Target, a DUF1641 domain-containing protein from Enterobacterales (possibly a single domain of it): MAAHDIEKMWENLLKEDIGSRVQIIQEIHELILAGEIEVAKGMLRTLIKVTCGYPAISDEVGRNSKSIMRMLSPDVDPGVKAFMAVVRAAERQSEKAAAQAKIH

Starting design, an 85-residue minibinder: SRDEEVLEAVGELLKKLENADLDTIKKETTEFAEEVEKGDPDEEIEALLKEMREAVEKSKTAKELMRTLIRLAFKFHFRVKVRNQ

Predicted complex (target, then binder):
Amino acid sequence: MAAHDIEKMWENLLKEDIGSRVQIIQEIHELILAGEIEVAKGMLRTLIKVTCGYPAISDEVGRNSKSIMRMLSPDVDPGVKAFMAVVRAAERQSEKAAAQAKIH
Amino acid sequence: SRDEEVLEAVGELLKKLENADLDTIKKETTEFAEEVEKGDPDEEIEALLKEMREAVEKSKTAKELMRTLIRLAFKFHFRVKVRNQ
């Protein structure tokens, strides 16, 4: 019950508040540096799902969406280069959204 | 489990604080952290409480503080989920 409510609140913030997207990217970086990769994956999956979507990441990194979804799945150990390319793509997509919000 | 009880309590706190002003959010979050600390928190709960107290100290608006608290709750949820695997 509470987990569903918290997830809903977070998803709504990510959809509506560019500042929340910046915060989650910073958090993902910190989690990766701390070695909490499975937690970082969970936050990254949520960010991609509710913002740019997997097709945008796919276009940027040159991997199909199913491959990216599998890479981010629990207990899958992806190559670090491929994983970080996805992280950087999500960051760039969030930065694009912030820049576009300022213009419009 | 204790982690799940705290997660449920955080969810209830956040619902209570929806549309509250900054001073109310700071007061209620600080009181929440004090109460949870009394219950002999584990490592994940201690990290949550520390980050909540830091958010109370740093935040300048109600929106900023609520955004941070929701993110902290979401991170805690995933930490508990990963630990239970």
């Amino acid at each position: 019950m509470a987990a569903h409510d918290i997830e809903k609140m977070w998803e709504n913030l990510l959809k509506e508040d560019i500042g929340s997207r910046v915060q989650i990217i910073q958090e993902i970086h910190e989690l990766i540096l701390a070695g909490e990769i499975e937690v970082a994956k969970g936050m990254l999956r949520t960010l991609i799902k509710v913002t740019c979507g997997y097709p945008a990441i796919s276009d940027e990194v040159g991997r199909n969406s199913k491959s990216i979804m599998r890479m981010l799945s629990p207990d899958v150990d992806p190559g670090v280069k491929a994983f970080m390319a996805v992280v950087r793509a999500a960051e760039r997509q969030s930065e694009k959204a912030a820049a576009q919000a300022k213009i419009h | 489990s204790r982690d799940e009880e705290v997660l449920e309590a955080v969810g209830e706190l956040l619902k209570k604080l929806e549309n509250a002003d900054l001073d109310t959010i700071k007061k209620e979050t600080t009181e929440f952290a004090e109460e949870v600390e009394k219950g002999d928190p584990d490592e994940e709960i201690e990290a949550l409480l520390k980050e909540m107290r830091e958010a109370v100290e740093k935040s300048k608006t109600a929106k900023e503080l609520m955004r941070t608290l929701i993110r902290l709750a979401f991170k805690f949820h995933f930490r508990v989920k990963v630990r239970n695997q």

The site is mostly helical. The target offers a nonpolar surface that includes Ile6, Met9, Trp10, Leu13, Val39 and Met43, along with polar Gln23 and acidic Asp17, Glu27 and Glu36. The binder meets it mainly through helix 4, while helix 1 lies against the target's N-terminal end.

Every structure and outcome described here is a computational prediction, not a measurement. Each variant is built on and compared with the reference, the best design up to that point, which is initially the starting design.

## Variant 1: position 82

If we introduce p.Val82Arg in helix 4, should we expect the binder to improve?

Result: No, expect a decline. The binder's Val82 rests against the target's Glu38 and Val39. Arginine keeps only Glu38, forming no salt bridge with it, and the binder's Arg79 also loses touch with Val39. A compact nonpolar side chain probably covers this spot better than a long charged one. Val82 stays.

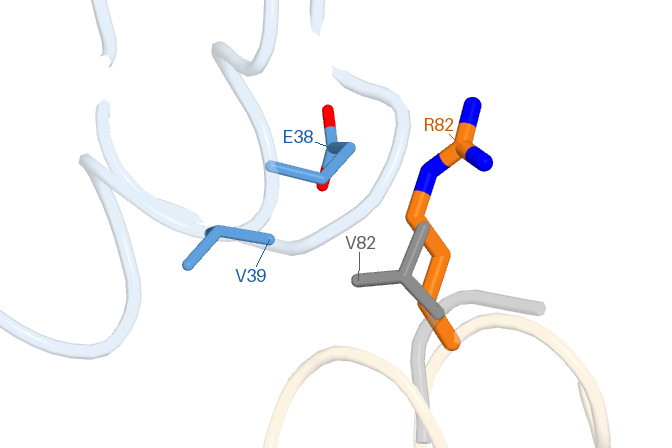
The p.Val82Arg swap, with the old side chain in gray, the new one in orange, and target residues Glu38 and Val39 in blue. In every panel, a dashed line is a polar contact in that particular model; the text follows the consensus of the predictions, so the two can differ.

## Variant 2: position 74

After p.Phe74Leu in helix 4, does predicted binding to the target go down?

Result: No, it stays about level. The binder's Phe74 touches the target's Ile6, Glu7, Trp10, Met43 and Thr46, and the smaller leucine gives up Met43 and Thr46. The binder's Arg71 loses target Trp10, but its Phe78 picks up target Val39 and Met43, which may compensate. The aromatic ring seems dispensable, though the reference keeps it for now.

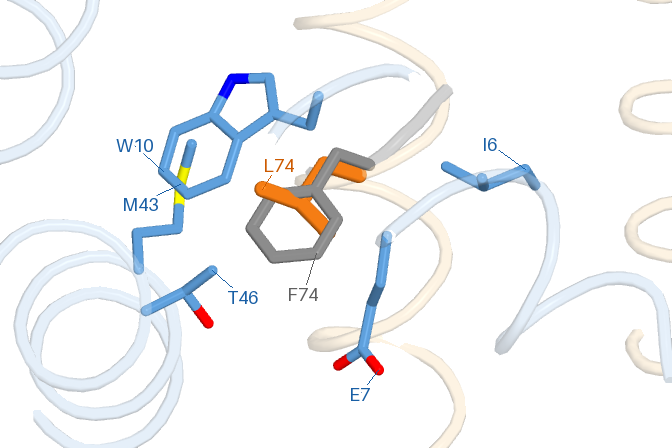
The p.Phe74Leu swap beside target Ile6, Glu7, Trp10, Met43 and Thr46.

## Variant 3: position 74

Does the p.Phe74Met variant show enhanced predicted affinity over the reference?

Result: Yes, greatly enhanced. Methionine keeps the target's Ile6, Glu7 and Trp10 and lets go of Met43 and Thr46. The binder's Phe78 gains target Met43, while its Arg71 leaves target Trp10. Leucine makes nearly the same contacts, so these do not explain the gain. Perhaps a flexible, unbranched chain settles more easily beside the target's Trp10. This variant becomes the reference.

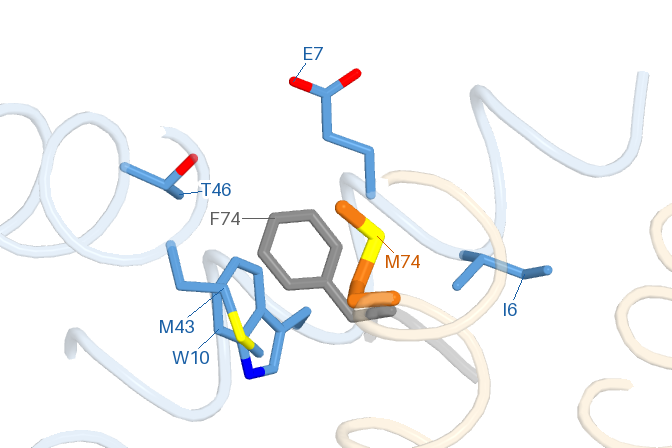
The p.Phe74Met swap among target Ile6, Glu7, Trp10, Met43 and Thr46.

## Variant 4: position 74

Does p.Met74Trp damage modelled binding to the target?

Result: It does, and badly. Tryptophan touches the same target residues as methionine: Ile6, Glu7 and Trp10. Around it, the binder's Phe78 loses target Met43 and its Arg71 returns to target Trp10. The rigid double ring may be too bulky to let the neighboring side chains fit well, so being nonpolar is apparently not enough. Met74 is retained.

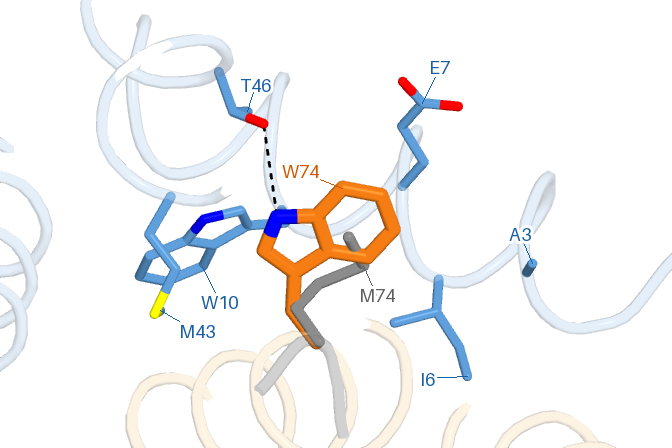
The p.Met74Trp swap with target residues including Ile6, Glu7, Trp10 and Met43.

## Variant 5: position 73

Should we expect a better binder from p.Ala73Phe in helix 4?

Result: No, expect no meaningful change. The binder's Ala73 touches target Ile6, and phenylalanine extends to Trp10 as well. The binder's Met74 gains target Met43 and Thr46, and its His77 gains target Trp10. In helix 1, however, Leu7 loses target Ala3 and Ile6, and Glu8 loses target Ala2. Gains on one helix plausibly cancel losses on the other. Ala73 stays.

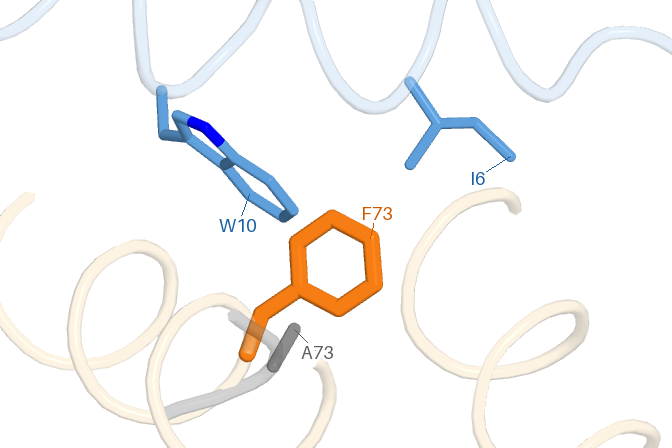
The p.Ala73Phe swap next to target Ile6 and Trp10.

## Variant 6: position 11

With p.Gly11Ala in helix 1, does computed binding fall?

Result: No, it holds level. The binder's Gly11 only grazes target Ile6, whereas alanine's methyl group reaches both Ala2 and Ile6 on the target. Alanine also generally suits a helix better than glycine, yet neither feature yields a clear benefit here. The swap is not carried forward.

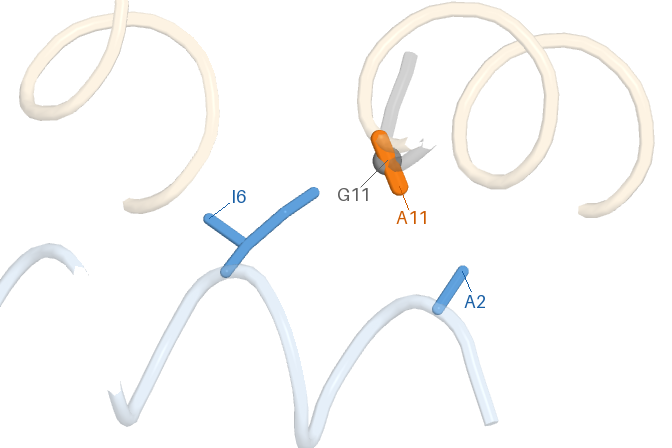
The p.Gly11Ala swap near target Ala2 and Ile6.

## Variant 7: position 75

Is p.Lys75Gln, in helix 4, predicted to enhance affinity over the reference?

Result: No, predicted affinity is diminished. The binder's Lys75 forms a salt bridge with target Glu27 and lays its chain against Leu31 and Met43. The shorter, neutral glutamine keeps only Met43. Elsewhere, the binder's Arg71 gains target Trp10 and its Arg67 loses target Ser20. Lysine likely suits this spot by supplying both charge and nonpolar reach, and it stays.

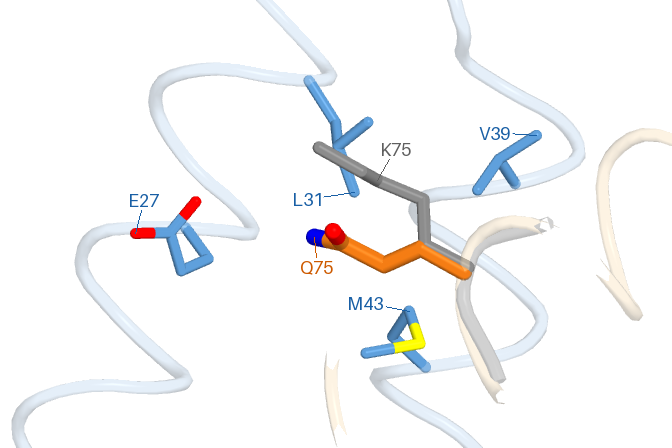
The p.Lys75Gln swap with target Glu27, Leu31, Val39 and Met43.

## Variant 8: position 11

Does p.Gly11Ser harm predicted binding?

Result: It doesn't; predicted binding is stable. Like alanine, serine turns glycine's faint brush with target Ile6 into contact with target Ala2 and Ile6. This helix 1 position appears to accept a small side chain, polar or not, without profiting from it. The reference keeps Gly11.

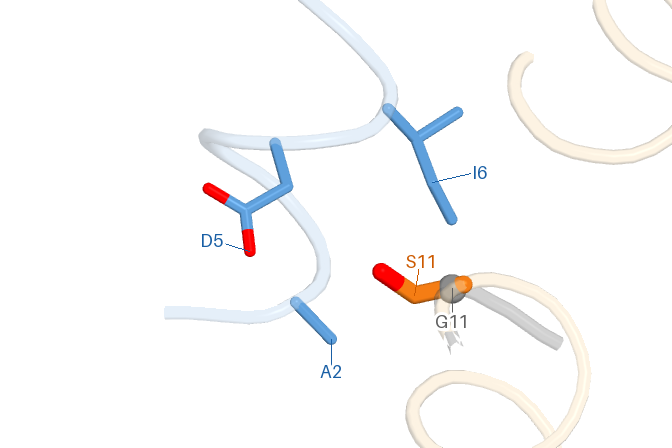
The p.Gly11Ser swap alongside target Ala2, Asp5 and Ile6.

## Variant 9: position 79

If we make the p.Arg79Leu swap in helix 4, is an improvement expected?

Result: No, expect a steep decline. The binder's Arg79 pairs with Glu36, in a target loop, and also leans on target Val39. Leucine preserves the Val39 contact but cannot form the salt bridge. The binder's Leu7 also slips off target Ala3, though the missing charge pair is the likelier cause. Arg79 stays.

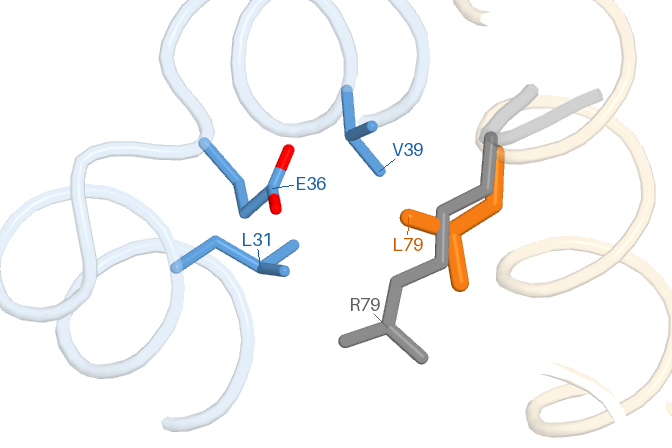
The p.Arg79Leu swap beside target Leu31, Glu36 and Val39.

## Variant 10: position 71

After p.Arg71Ile in helix 4, does modelled binding go down?

Result: No, it goes up instead. The binder's Arg71 has a hydrogen bond to target Gln23 and a salt bridge to Glu27. Isoleucine gives up both and nestles against the target's Leu13, Ser20 and Gln23. The binder's Met74 trades target Ile6 for Ile24, Met43 and Thr46, while its Leu7 loses target Ala3 and its Lys15 loses a salt bridge to target Asp5.

A closer nonpolar fit at the center seems to outweigh the lost polar bonds. This variant, carrying p.Arg71Ile + p.Phe74Met, becomes the reference.

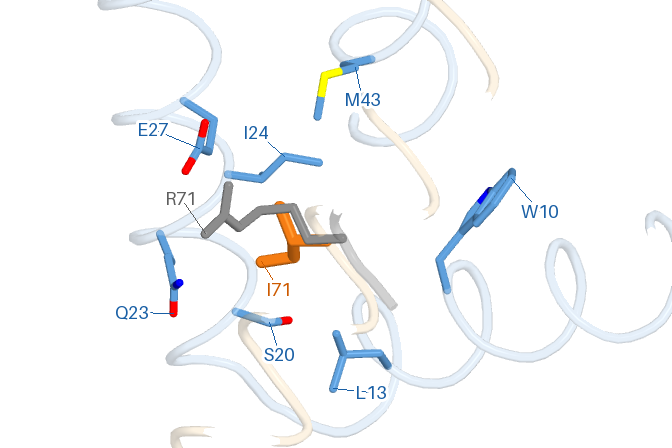
The p.Arg71Ile swap among target residues including Leu13, Ser20, Gln23, Ile24 and Glu27.

## Variant 11: position 70

Does p.Ile70Arg, in helix 4, show higher computed affinity than the reference?

Result: No, the two are comparable. The binder's Ile70 sits against the target's Met9, Trp10 and Leu13, and arginine holds on to Met9 and Leu13. The binder's Ile71 loses target Leu13 and its Ala73 loses target Ile6, at no evident cost. The hydrocarbon part of arginine may stand in for isoleucine. Ile70 is retained.

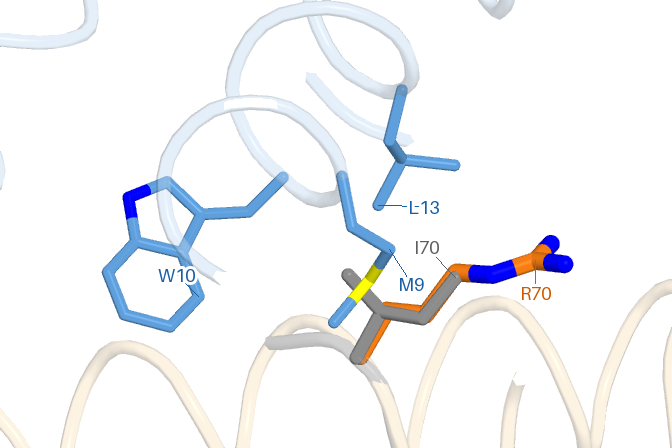
The p.Ile70Arg swap with target Met9, Trp10 and Leu13.

## Variant 12: position 7

Is p.Leu7Tyr in helix 1 expected to damage binding?

Result: It isn't; predicted binding is steady. In the reference, the binder's Leu7 touches only target Ile6, and the larger tyrosine adds Ala3 and Trp10. The wider contact brings no clear gain, which suggests that this position is not what limits the design. Leu7 stays.

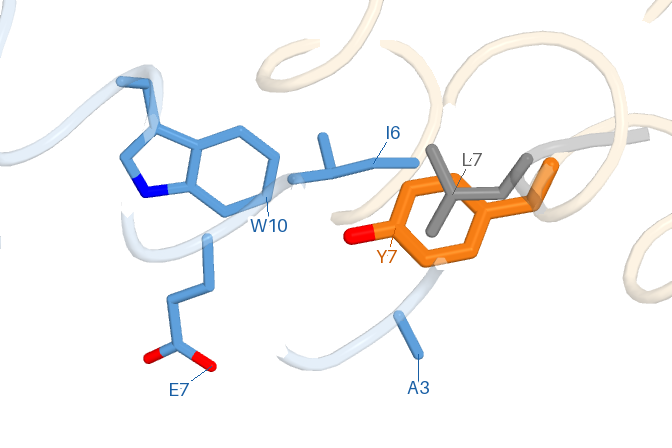
The p.Leu7Tyr swap near target Ala3, Ile6, Glu7 and Trp10.

## Variant 13: position 8

Should we expect p.Glu8Ala in helix 1 to improve the binder?

Result: No, expect little difference. The binder's Glu8 lies against target Ala2, while alanine only skims Ala2 and Ala3. The glutamate has no salt bridge to the target, so trimming it probably removes just a minor contact at the rim. The reference is unchanged.

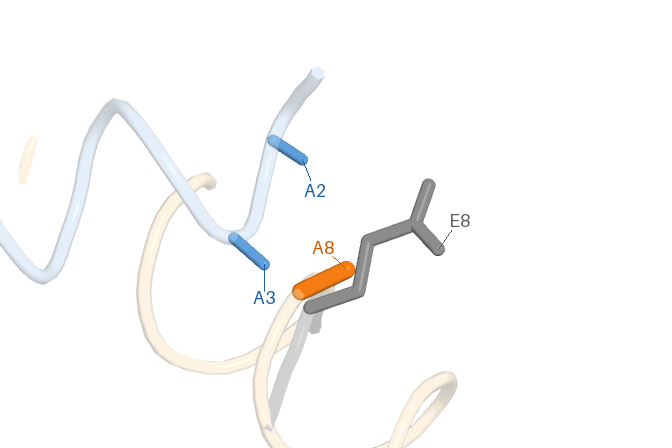
The p.Glu8Ala swap next to target Ala2 and Ala3.

## Variant 14: position 68

Does predicted binding drop after p.Thr68Leu in helix 4?

Result: No, it remains level. The binder's Thr68 makes a hydrogen bond to target Gln23, which leucine replaces with simple packing. The binder's Ile71 gains target Ile24, while its Arg67 loses target Leu13 and Gln23. The exchange looks roughly even, so this hydrogen bond seems replaceable. Thr68 stays.

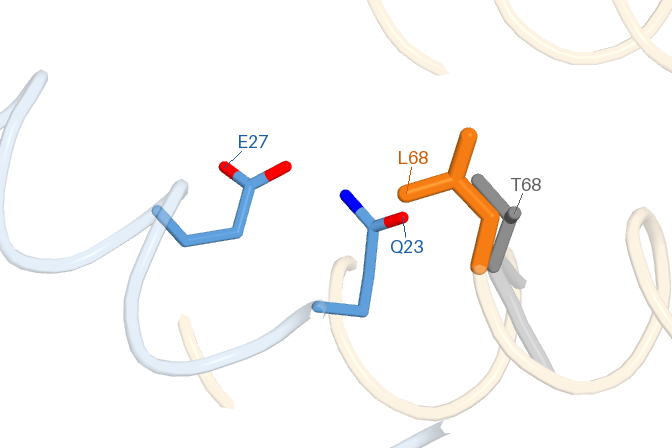
The p.Thr68Leu swap beside target Gln23 and Glu27.

## Variant 15: position 70

Does the p.Ile70Lys variant surpass the reference in modelled affinity?

Result: No, it is comparable. Like arginine, lysine keeps the target's Met9 and Leu13 but not Trp10. The binder's Glu8, Ile71 and Ala73 lose target Ala2, Leu13 and Ile6, respectively. Again, a long carbon chain may cover enough of the patch despite its charged tip. The swap is not kept.

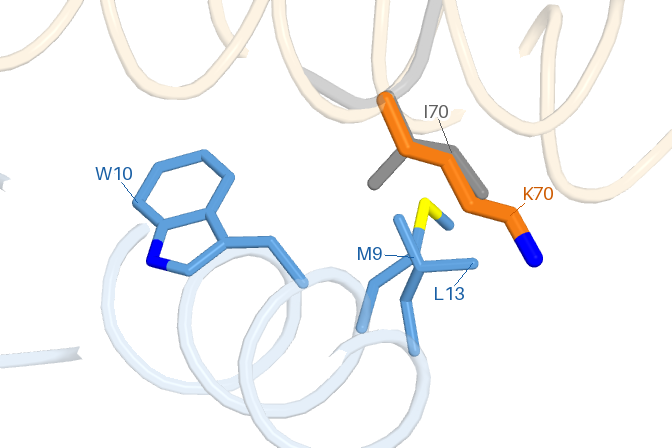
The p.Ile70Lys swap alongside target Met9, Trp10 and Leu13.

## Variant 16: position 72

Does p.Leu72Ser in helix 4 impair computed binding?

Result: It doesn't; computed binding is stable. Neither leucine nor serine makes a lasting contact with the target from this position, which probably explains the tolerance. The neighboring binder residue Ile71 loses target Leu13 with no clear penalty. Leu72 stays.

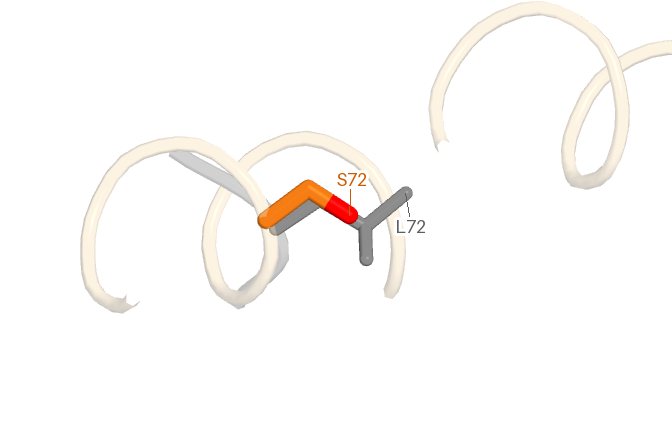
The p.Leu72Ser swap, with no target residue close enough to be drawn.

## The resulting design

Which design is best overall?

Variant 10, which differs from the start by p.Arg71Ile + p.Phe74Met. It is predicted to be far better than the starting design, and its interface is modelled with confidence.

Final sequence: SRDEEVLEAVGELLKKLENADLDTIKKETTEFAEEVEKGDPDEEIEALLKEMREAVEKSKTAKELMRTLIILAMKFHFRVKVRNQ

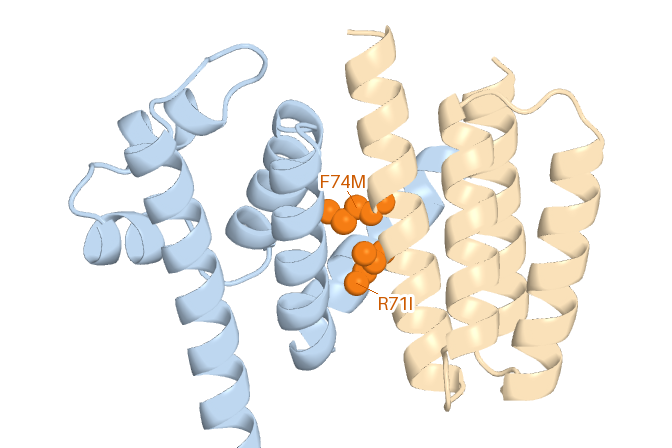
The whole final complex, with the target in pale blue, the binder in pale orange, and the changed side chains, Ile71 and Met74, as orange spheres.

## What does this target want from a binder?

The predictions favor an interface carried by binder helix 4, with a well-fitted nonpolar center. Position 74 does best with flexible methionine, which ends up against the target's Trp10, Ile24, Met43 and Thr46. Position 71 prefers isoleucine to arginine, beside the target's Leu13, Ser20 and Gln23. Further along, the binder's Phe78 and compact Val82 cover the area around target Val39.

They also favor long, positive side chains at binder positions 75 and 79, where lysine pairs with target Glu27 and arginine with target Glu36. Each salt bridge needs judging separately, since the design improves on giving up the one at position 71. The binder's Arg67 pairs with target Asp17, but no variant tests it.

The swaps to avoid, on these predictions, are bulky tryptophan at 74, neutral replacements such as glutamine at 75 or leucine at 79, and arginine at 82. Those tried at binder positions 7, 8, 11, 68, 70, 72 and 73 change little, even when they add contacts.